Engineer: The target is a TetR family transcriptional regulator from Mycobacteriaceae: MDRNQGGRPRDPDKDDAVRETVRRMLAADGYQGTTIPAVARAAGIGAPTIYRRWPTQAAMVESAIADRPWPEALAGHAEFRDHLPILVRAVVEYFADPATRAAMPGLLVEYYREPSQYAGLVERTETPLREAFRVAHAEAVAAGGCVARPGADALFDTIVGMAVYHGVLRGTADDALIEQILDVVRAASFVDE

The starting minibinder is: MDERELAKQFFFFAARYAYRGLKALSRVTGNDRSAREFERSALDTFEALGYDPDELREFLRRI

Predicted structure:
Amino acid sequence: MDRNQGGRPRDPDKDDAVRETVRRMLAADGYQGTTIPAVARAAGIGAPTIYRRWPTQAAMVESAIADRPWPEALAGHAEFRDHLPILVRAVVEYFADPATRAAMPGLLVEYYREPSQYAGLVERTETPLREAFRVAHAEAVAAGGCVARPGADALFDTIVGMAVYHGVLRGTADDALIEQILDVVRAASFVDE
Amino acid sequence: MDERELAKQFFFFAARYAYRGLKALSRVTGNDRSAREFERSALDTFEALGYDPDELREFLRRI
Repeated sequence: MDRNQGGRPRDPDKDDAVRETVRRMLAADGYQGTTIPAVARAAGIGAPTIYRRWPTQAAMVESAIADRPWPEALAGHAEFRDHLPILVRAVVEYFADPATRAAMPGLLVEYYREPSQYAGLVERTETPLREAFRVAHAEAVAAGGCVARPGADALFDTIVGMAVYHGVLRGTADDALIEQILDVVRAASFVDE
Repeated sequence: MDERELAKQFFFFAARYAYRGLKALSRVTGNDRSAREFERSALDTFEALGYDPDELREFLRRI
């Protein structure tokens, strides 16, 4: 009984089509060119339908870049040491993606005037990823596969922070960056005999 | 806020995130090489973009 009289049920396939169109337009036209009316025209979906799902350009863009597959390592499965390279590569490639690079400065501008909206962005994107990483790290520590110090947050901040800095700001997603992050994180996480 | 100031604020955001992680690791490992190299590179990049590196240095000092 979740439907109200004023709206249609959400259509996940249409939501995915809009998000894909947004990502394409971000890469090609930048944040300023990726407006709700422009996306509606490109996707062949009525603008009122898009406004019902995402009331603002920032919400629509945020949804499109947050709706990306993450590696299985975030599902809390298998050996932490073996999943780290997969995770680091996925995060580095994510922040170097043209859509993400185009979106991040624009989202910062939109949310700069609205601190609660910036906090909401963090809660919707960073917090779930950080919590999944905390769980995986804690399981690895309990199993003897990772030292307890430094804690998960320091490792997470290093991985994601370096990926953001180099990917979004500098456009870097090469193997040298991935190895640089892994070298630092492995040195802090594992006592190799 | 004009475009130049917004670009500076985004640089601070990105640099803070990376530096926070590297500093936290260095405090545990006793090895601050990666944090020092990052800071040097970030200051050089910030200056090359035409900004005052002392602003970034002061910002990072608080982390």

Analyst: All structures and binding outcomes here are computed predictions, with no experiments behind them.

Engineer: Is the binder edit set A14V+L22F+T29Y+F38Y tolerated without loss of affinity?

Analyst: No, predicted affinity falls sharply. The original residues touch target Met162, Tyr165, Val184 and Ala188. Every replacement is larger, so crowding is plausible, but no reliable pose emerges to confirm it.

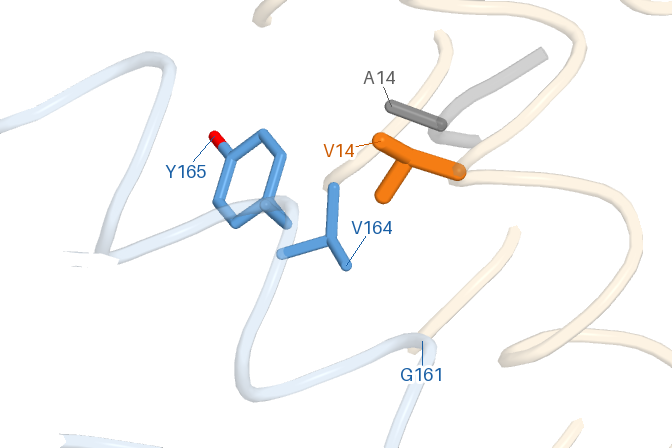
A14V near target Gly161, Val164 and Tyr165, with the old side chain gray, the new one orange and target residues blue. Each close-up shows one of several predicted models, with close polar atoms joined by dashes; the text counts only contacts that most of the models share.

Engineer: Does L6I improve affinity?

Analyst: Yes, predicted affinity improves, and this becomes the parent sequence. Both side chains rest against target Val109 from helix 1, so the contacts don't explain the gain.

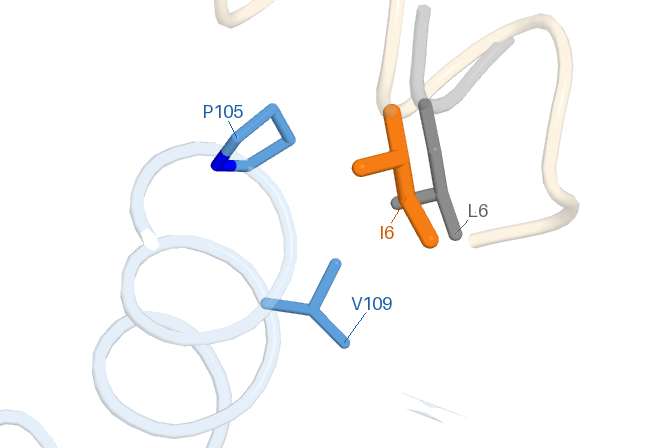
L6I beside target Pro105 and Val109.

Engineer: Could F10W+F13K+Y17R+S41D give a tighter hold?

Analyst: Yes, the modelled hold is tighter, and all four edits carry forward. Binder Arg17 replaces tyrosine's hydrogen bond to target Glu126 with salt bridges to Glu126 and Asp157, despite the target's positive Arg130 nearby. On helix 2, where serine only grazed target Tyr165, Asp41 hydrogen-bonds to it and pairs with target Arg170.

Binder Trp10 gives up several hydrophobic contacts, but hydrogen-bonds to the backbone of target Leu108 and meets Tyr118. Binder Lys13 makes no lasting contact. Charge pairing may help, though no edit is isolated.

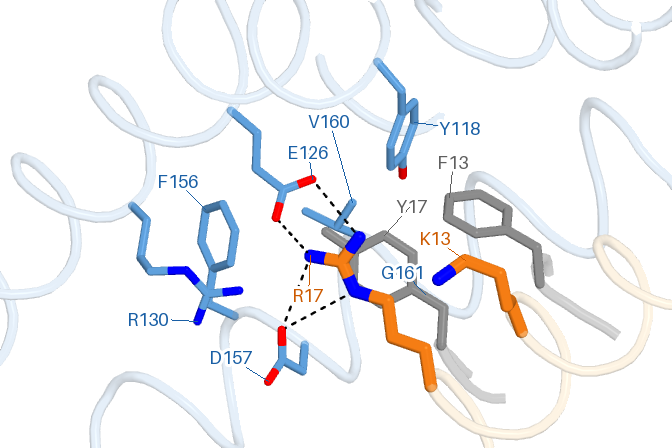
Y17R and F13K with target Tyr118, Glu126, Arg130 and Asp157.

Engineer: Does affinity survive E3D+F11K+L22M+F38Y?

Analyst: No, a large loss is predicted, with no dependable pose. In the parent sequence, Phe11 lies against target Tyr165 and Leu169. Putting a charge on that hydrophobic patch is one possible cause.

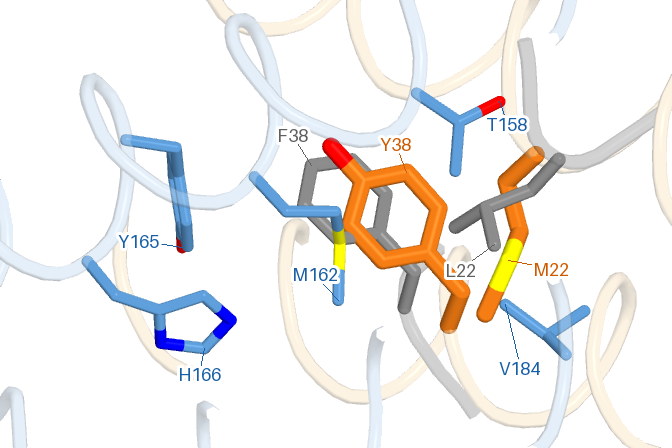
L22M and F38Y laid onto the earlier pose, near target Met162, Tyr165 and Val184.

Engineer: Tell me whether A18T improves affinity.

Analyst: No, predicted affinity is steady, so the parent sequence keeps Ala18. Threonine retains the packing against target Gly161 and Met162 and adds a hydrogen bond to the Gly161 backbone, without evident benefit.

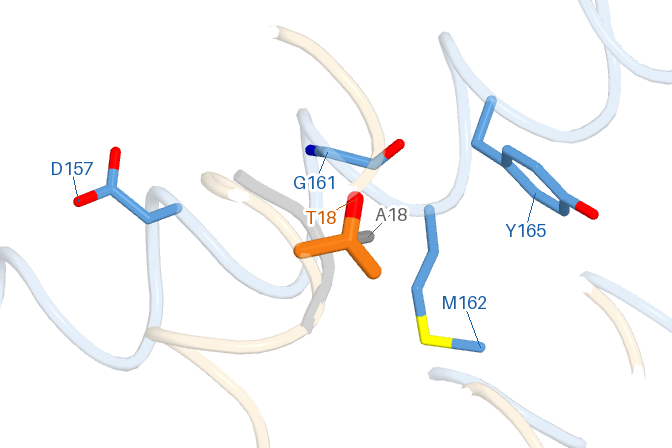
A18T beside target Gly161 and Met162.

Engineer: Could E3M+A18Y+F38Y+A42W tighten the hold?

Analyst: No, the predicted hold is far looser, and the binder's placement is uncertain. Binder Ala18 faces target Gly161 and Met162, while binder Ala42 meets target Tyr165. Large rings may not fit where these methyl groups sit.

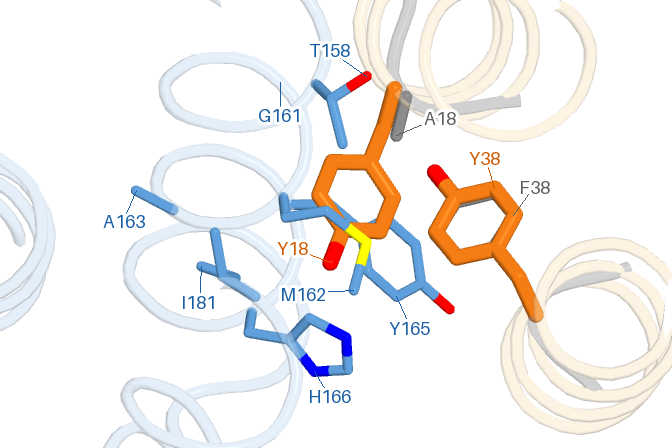
A18Y and F38Y laid onto the earlier pose, near target Gly161, Met162 and Tyr165.

Engineer: Is W10V+F11L+R17N+G21Y tolerated?

Analyst: No, computed affinity drops steeply, leaving no trustworthy pose. The binder loses two aromatic rings and the charge behind Arg17's salt bridges. Its Gly21 also hydrogen-bonds through the backbone to target Thr158, a close approach that tyrosine might obstruct.

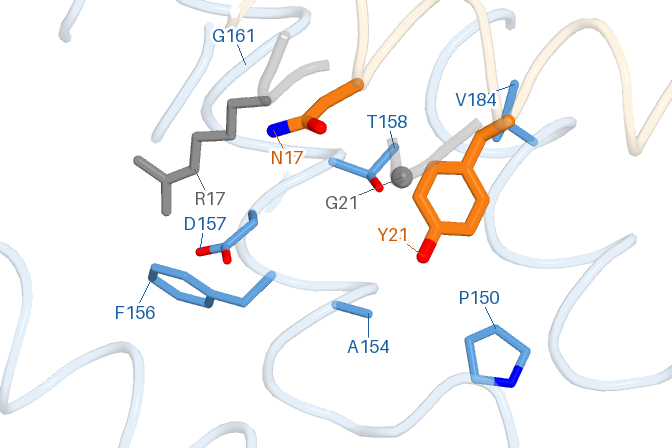
R17N and G21Y near target Ala154, Asp157 and Thr158.

Engineer: Does I6L+L25W+A42I+T45E raise affinity?

Analyst: No, expected affinity is much lower, and the new contacts are unresolved. Binder Leu25 nestles among target Pro150, Leu155, Val184 and Ala188, where tryptophan may be too bulky. T45E also replaces a side chain that hydrogen-bonds to target Tyr165.

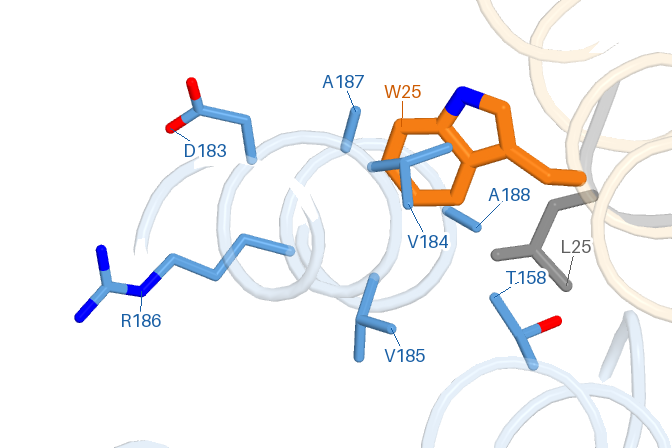
L25W laid onto the earlier pose, near target Thr158, Val184 and Ala188.

Engineer: Might I6V+L22N+A24Y+V28M strengthen the grip?

Analyst: No, the modelled grip is far weaker, with no convincing arrangement. Binder Leu22 covers target Thr158, Met162 and Val184, a largely nonpolar surface that may suit asparagine poorly. The other edits could also contribute.

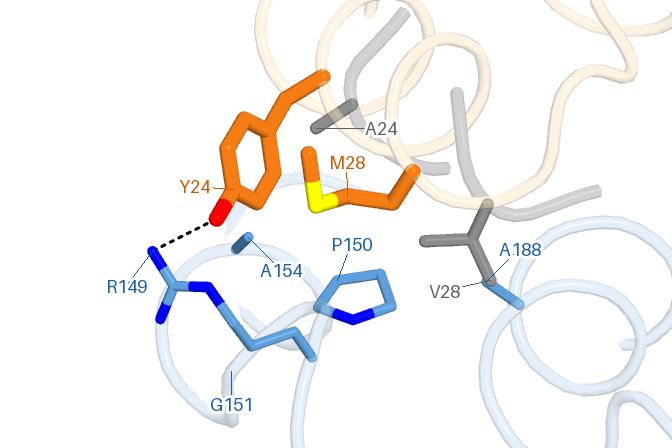
V28M and A24Y near target Arg149, Pro150 and Ala154.

Engineer: Is A18Y tolerated alone?

Analyst: No, this edit is enough for a large predicted loss and an unreliable pose. Since alanine and threonine both fit against target Gly161 and Met162, the likely limit is space.

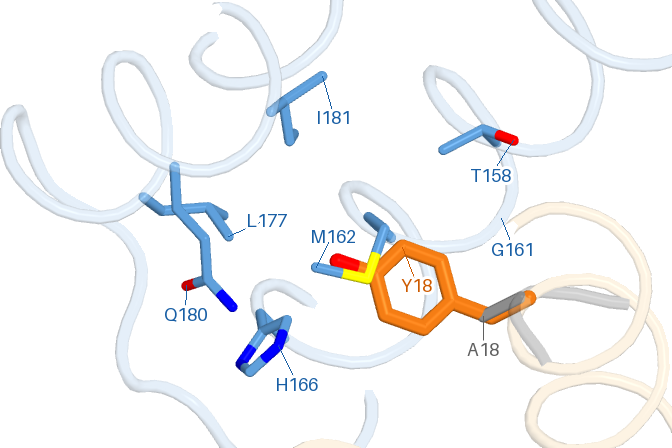
A18Y laid onto the earlier pose, near target Gly161, Met162 and His166.

Engineer: Would E3Y+I6L+R17A+S34M improve affinity?

Analyst: No, predicted affinity drops greatly. Binder Ala17 cannot form arginine's salt bridges to target Glu126 and Asp157, and I6L reverses an earlier favorable edit. Without a credible pose, the cause stays open.

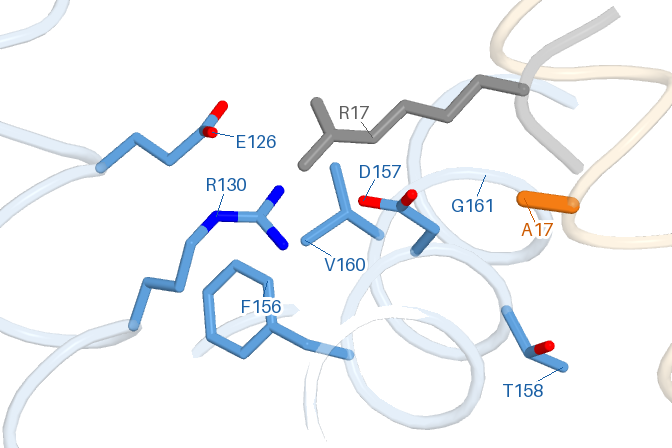
R17A near target Glu126, Arg130 and Asp157.

Engineer: Could L22F+A24L+T29R+F38N hold the target more tightly?

Analyst: No, the computed hold is much looser, with no clear binding mode. The edits enlarge three residues late in helix 1 and remove the helix 2 ring that rests on target Tyr165. Either crowding or lost packing could be responsible.

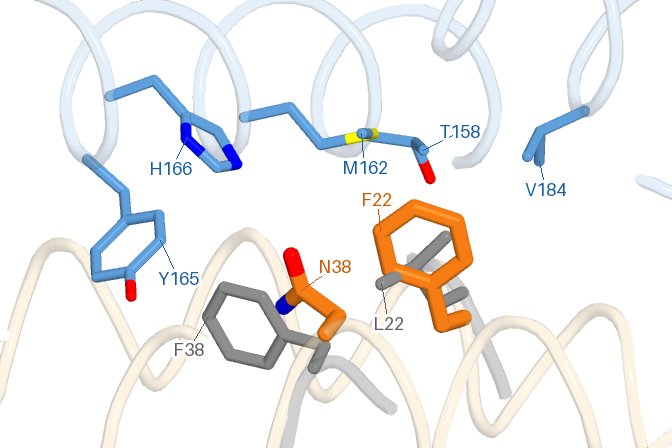
L22F and F38N near target Met162, Tyr165 and Val184.

Engineer: Can the binder take E3M+I6D+A24I+T29D without losing affinity?

Analyst: No, the predicted loss is severe, and the pose is uncertain. Binder Ile6 touches target Val109 and Tyr112, and binder Thr29 touches target Ala187 and Ala188. Aspartate is probably a poor match for these uncharged patches.

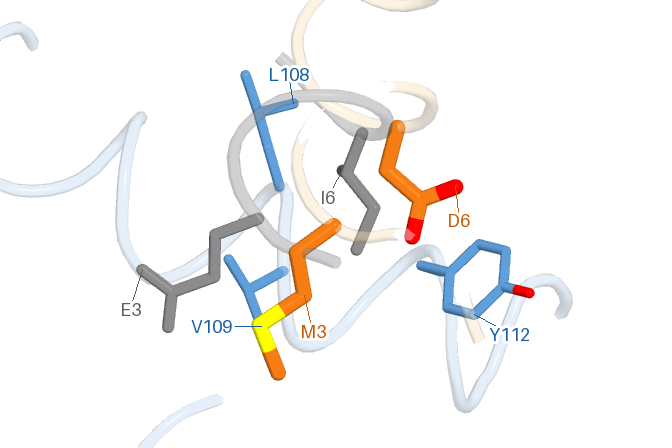
I6D and E3M laid onto the earlier pose, near target Leu108, Val109 and Tyr112.

Engineer: Does affinity improve with L25I?

Analyst: No, it is predicted to stay about level, so the parent sequence is unchanged. Isoleucine occupies the same hydrophobic pocket, keeping target Pro150, Leu155, Thr158, Val184 and Ala188 while losing Ala154 and Val185.

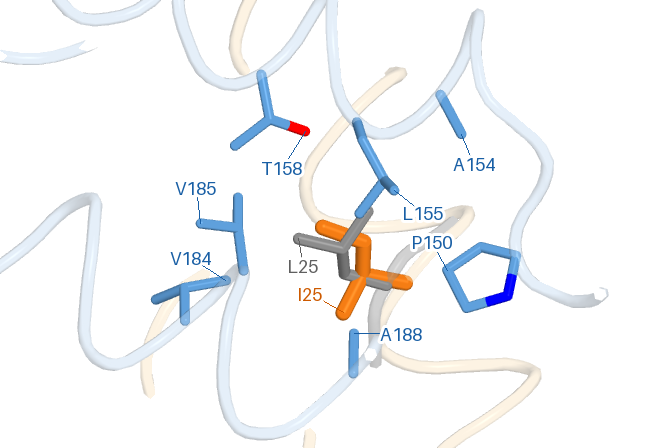
L25I among target Pro150, Leu155, Val184 and Ala188.

Engineer: Could E3D+I6L+R17K+L25G make the hold tighter?

Analyst: No, a far looser hold is expected, with no reliable placement. Binder Lys17 preserves the positive charge, but Gly25 has no side chain to fill leucine's pocket. That vacancy is a plausible contributor.

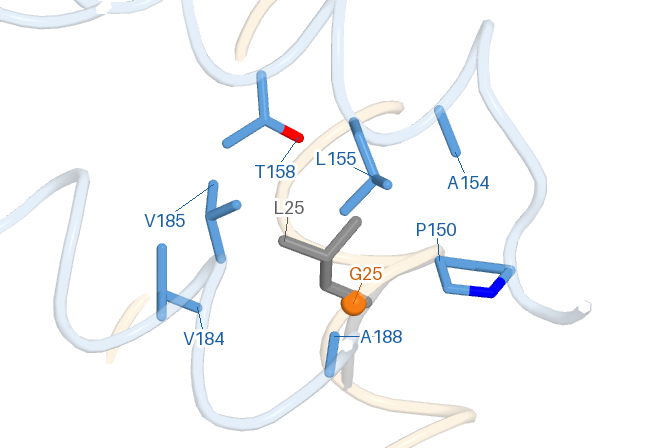
L25G laid onto the earlier pose, among target Leu155, Thr158 and Val184.

Engineer: Is A7L+A14V+R17M+L25I tolerated without loss of affinity?

Analyst: Yes, predicted affinity even improves, making this the parent sequence. Binder Leu7 reaches target Pro105 and Val109, where alanine had no stable contact. Binder Val14 keeps target Leu169 and adds Val164 and Tyr165, while binder Ile25 stays in its pocket.

Binder Met17 gives up the salt bridges and lies along target Phe156, Asp157, Val160 and Gly161. It brings no positive charge toward target Arg130, although binder Arg20 now does. Broader hydrophobic packing may explain the gain, but the edits share the credit.

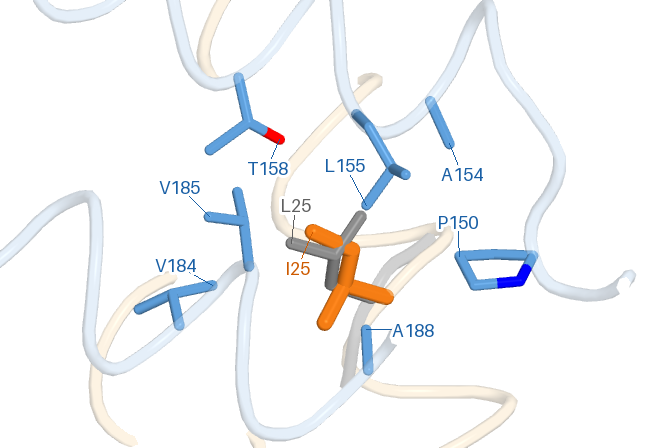
L25I with target Leu155, Thr158, Val184 and Ala188.

Engineer: Tell me whether Q9F+M17F+I25Y+D41V improves affinity.

Analyst: No, predicted affinity falls sharply. Binder Phe9 meets target Tyr112 as glutamine did, but binder Phe17 keeps only target Asp157. Binder Tyr25 touches target Val184 and Ala187, losing Leu155, Thr158 and Ala188. Binder Val41 loses the salt bridge to target Arg170 and a hydrogen bond to Tyr165. Poorer packing and lost polar bonds may both matter.

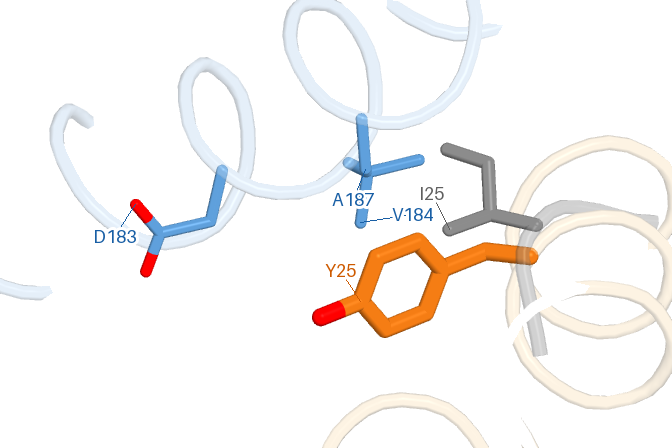
I25Y near target Asp183, Val184 and Ala187, with the old binder laid onto the new pose.

Engineer: Which design is best overall?

Analyst: The one carrying L6I+A7L+F10W+F13K+A14V+Y17M+L25I+S41D has a confidently modelled interface and is predicted to bind far better than the start: MDEREILKQWFFKVARMAYRGLKAISRVTGNDRSAREFERDALDTFEALGYDPDELREFLRRI

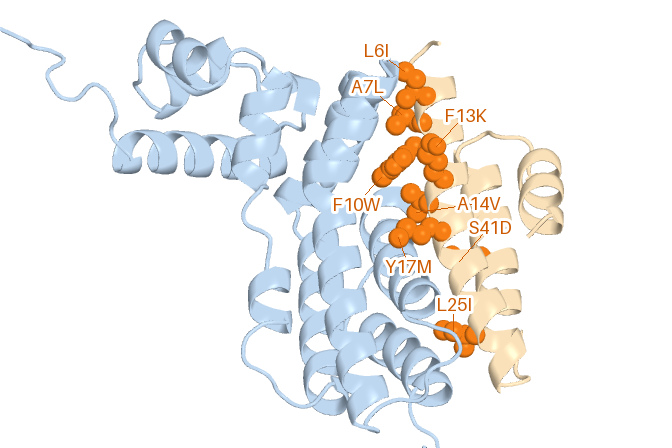
The final complex, with the target pale blue, the binder pale orange and side chains that differ from the start as orange spheres.

Engineer: What does this target want from a binder?

Analyst: The predictions favor a mostly hydrophobic face on helix 1. Binder Ile6 and Leu7 cover the area around target Val109, while binder Trp10, Phe11 and Val14 gather around target Leu169. Binder position 17 can take arginine for salt bridges or methionine for packing, and binder Arg20 pairs with target Asp157. Further along, the favored pattern is a small residue at 18, glycine at 21, leucine at 22, and leucine or isoleucine at 25. On helix 2, binder Phe38, Asp41, Ala42 and Thr45 engage target Tyr165, with the aspartate also pairing with target Arg170.

The clearest thing to avoid is a bulky ring at binder position 18. The predictions also disfavor charges at 6, 11 or 29, aromatics or glycine at 25, and replacing binder Leu22, Phe38 or Asp41, but those warnings rest on combined edits and are less certain.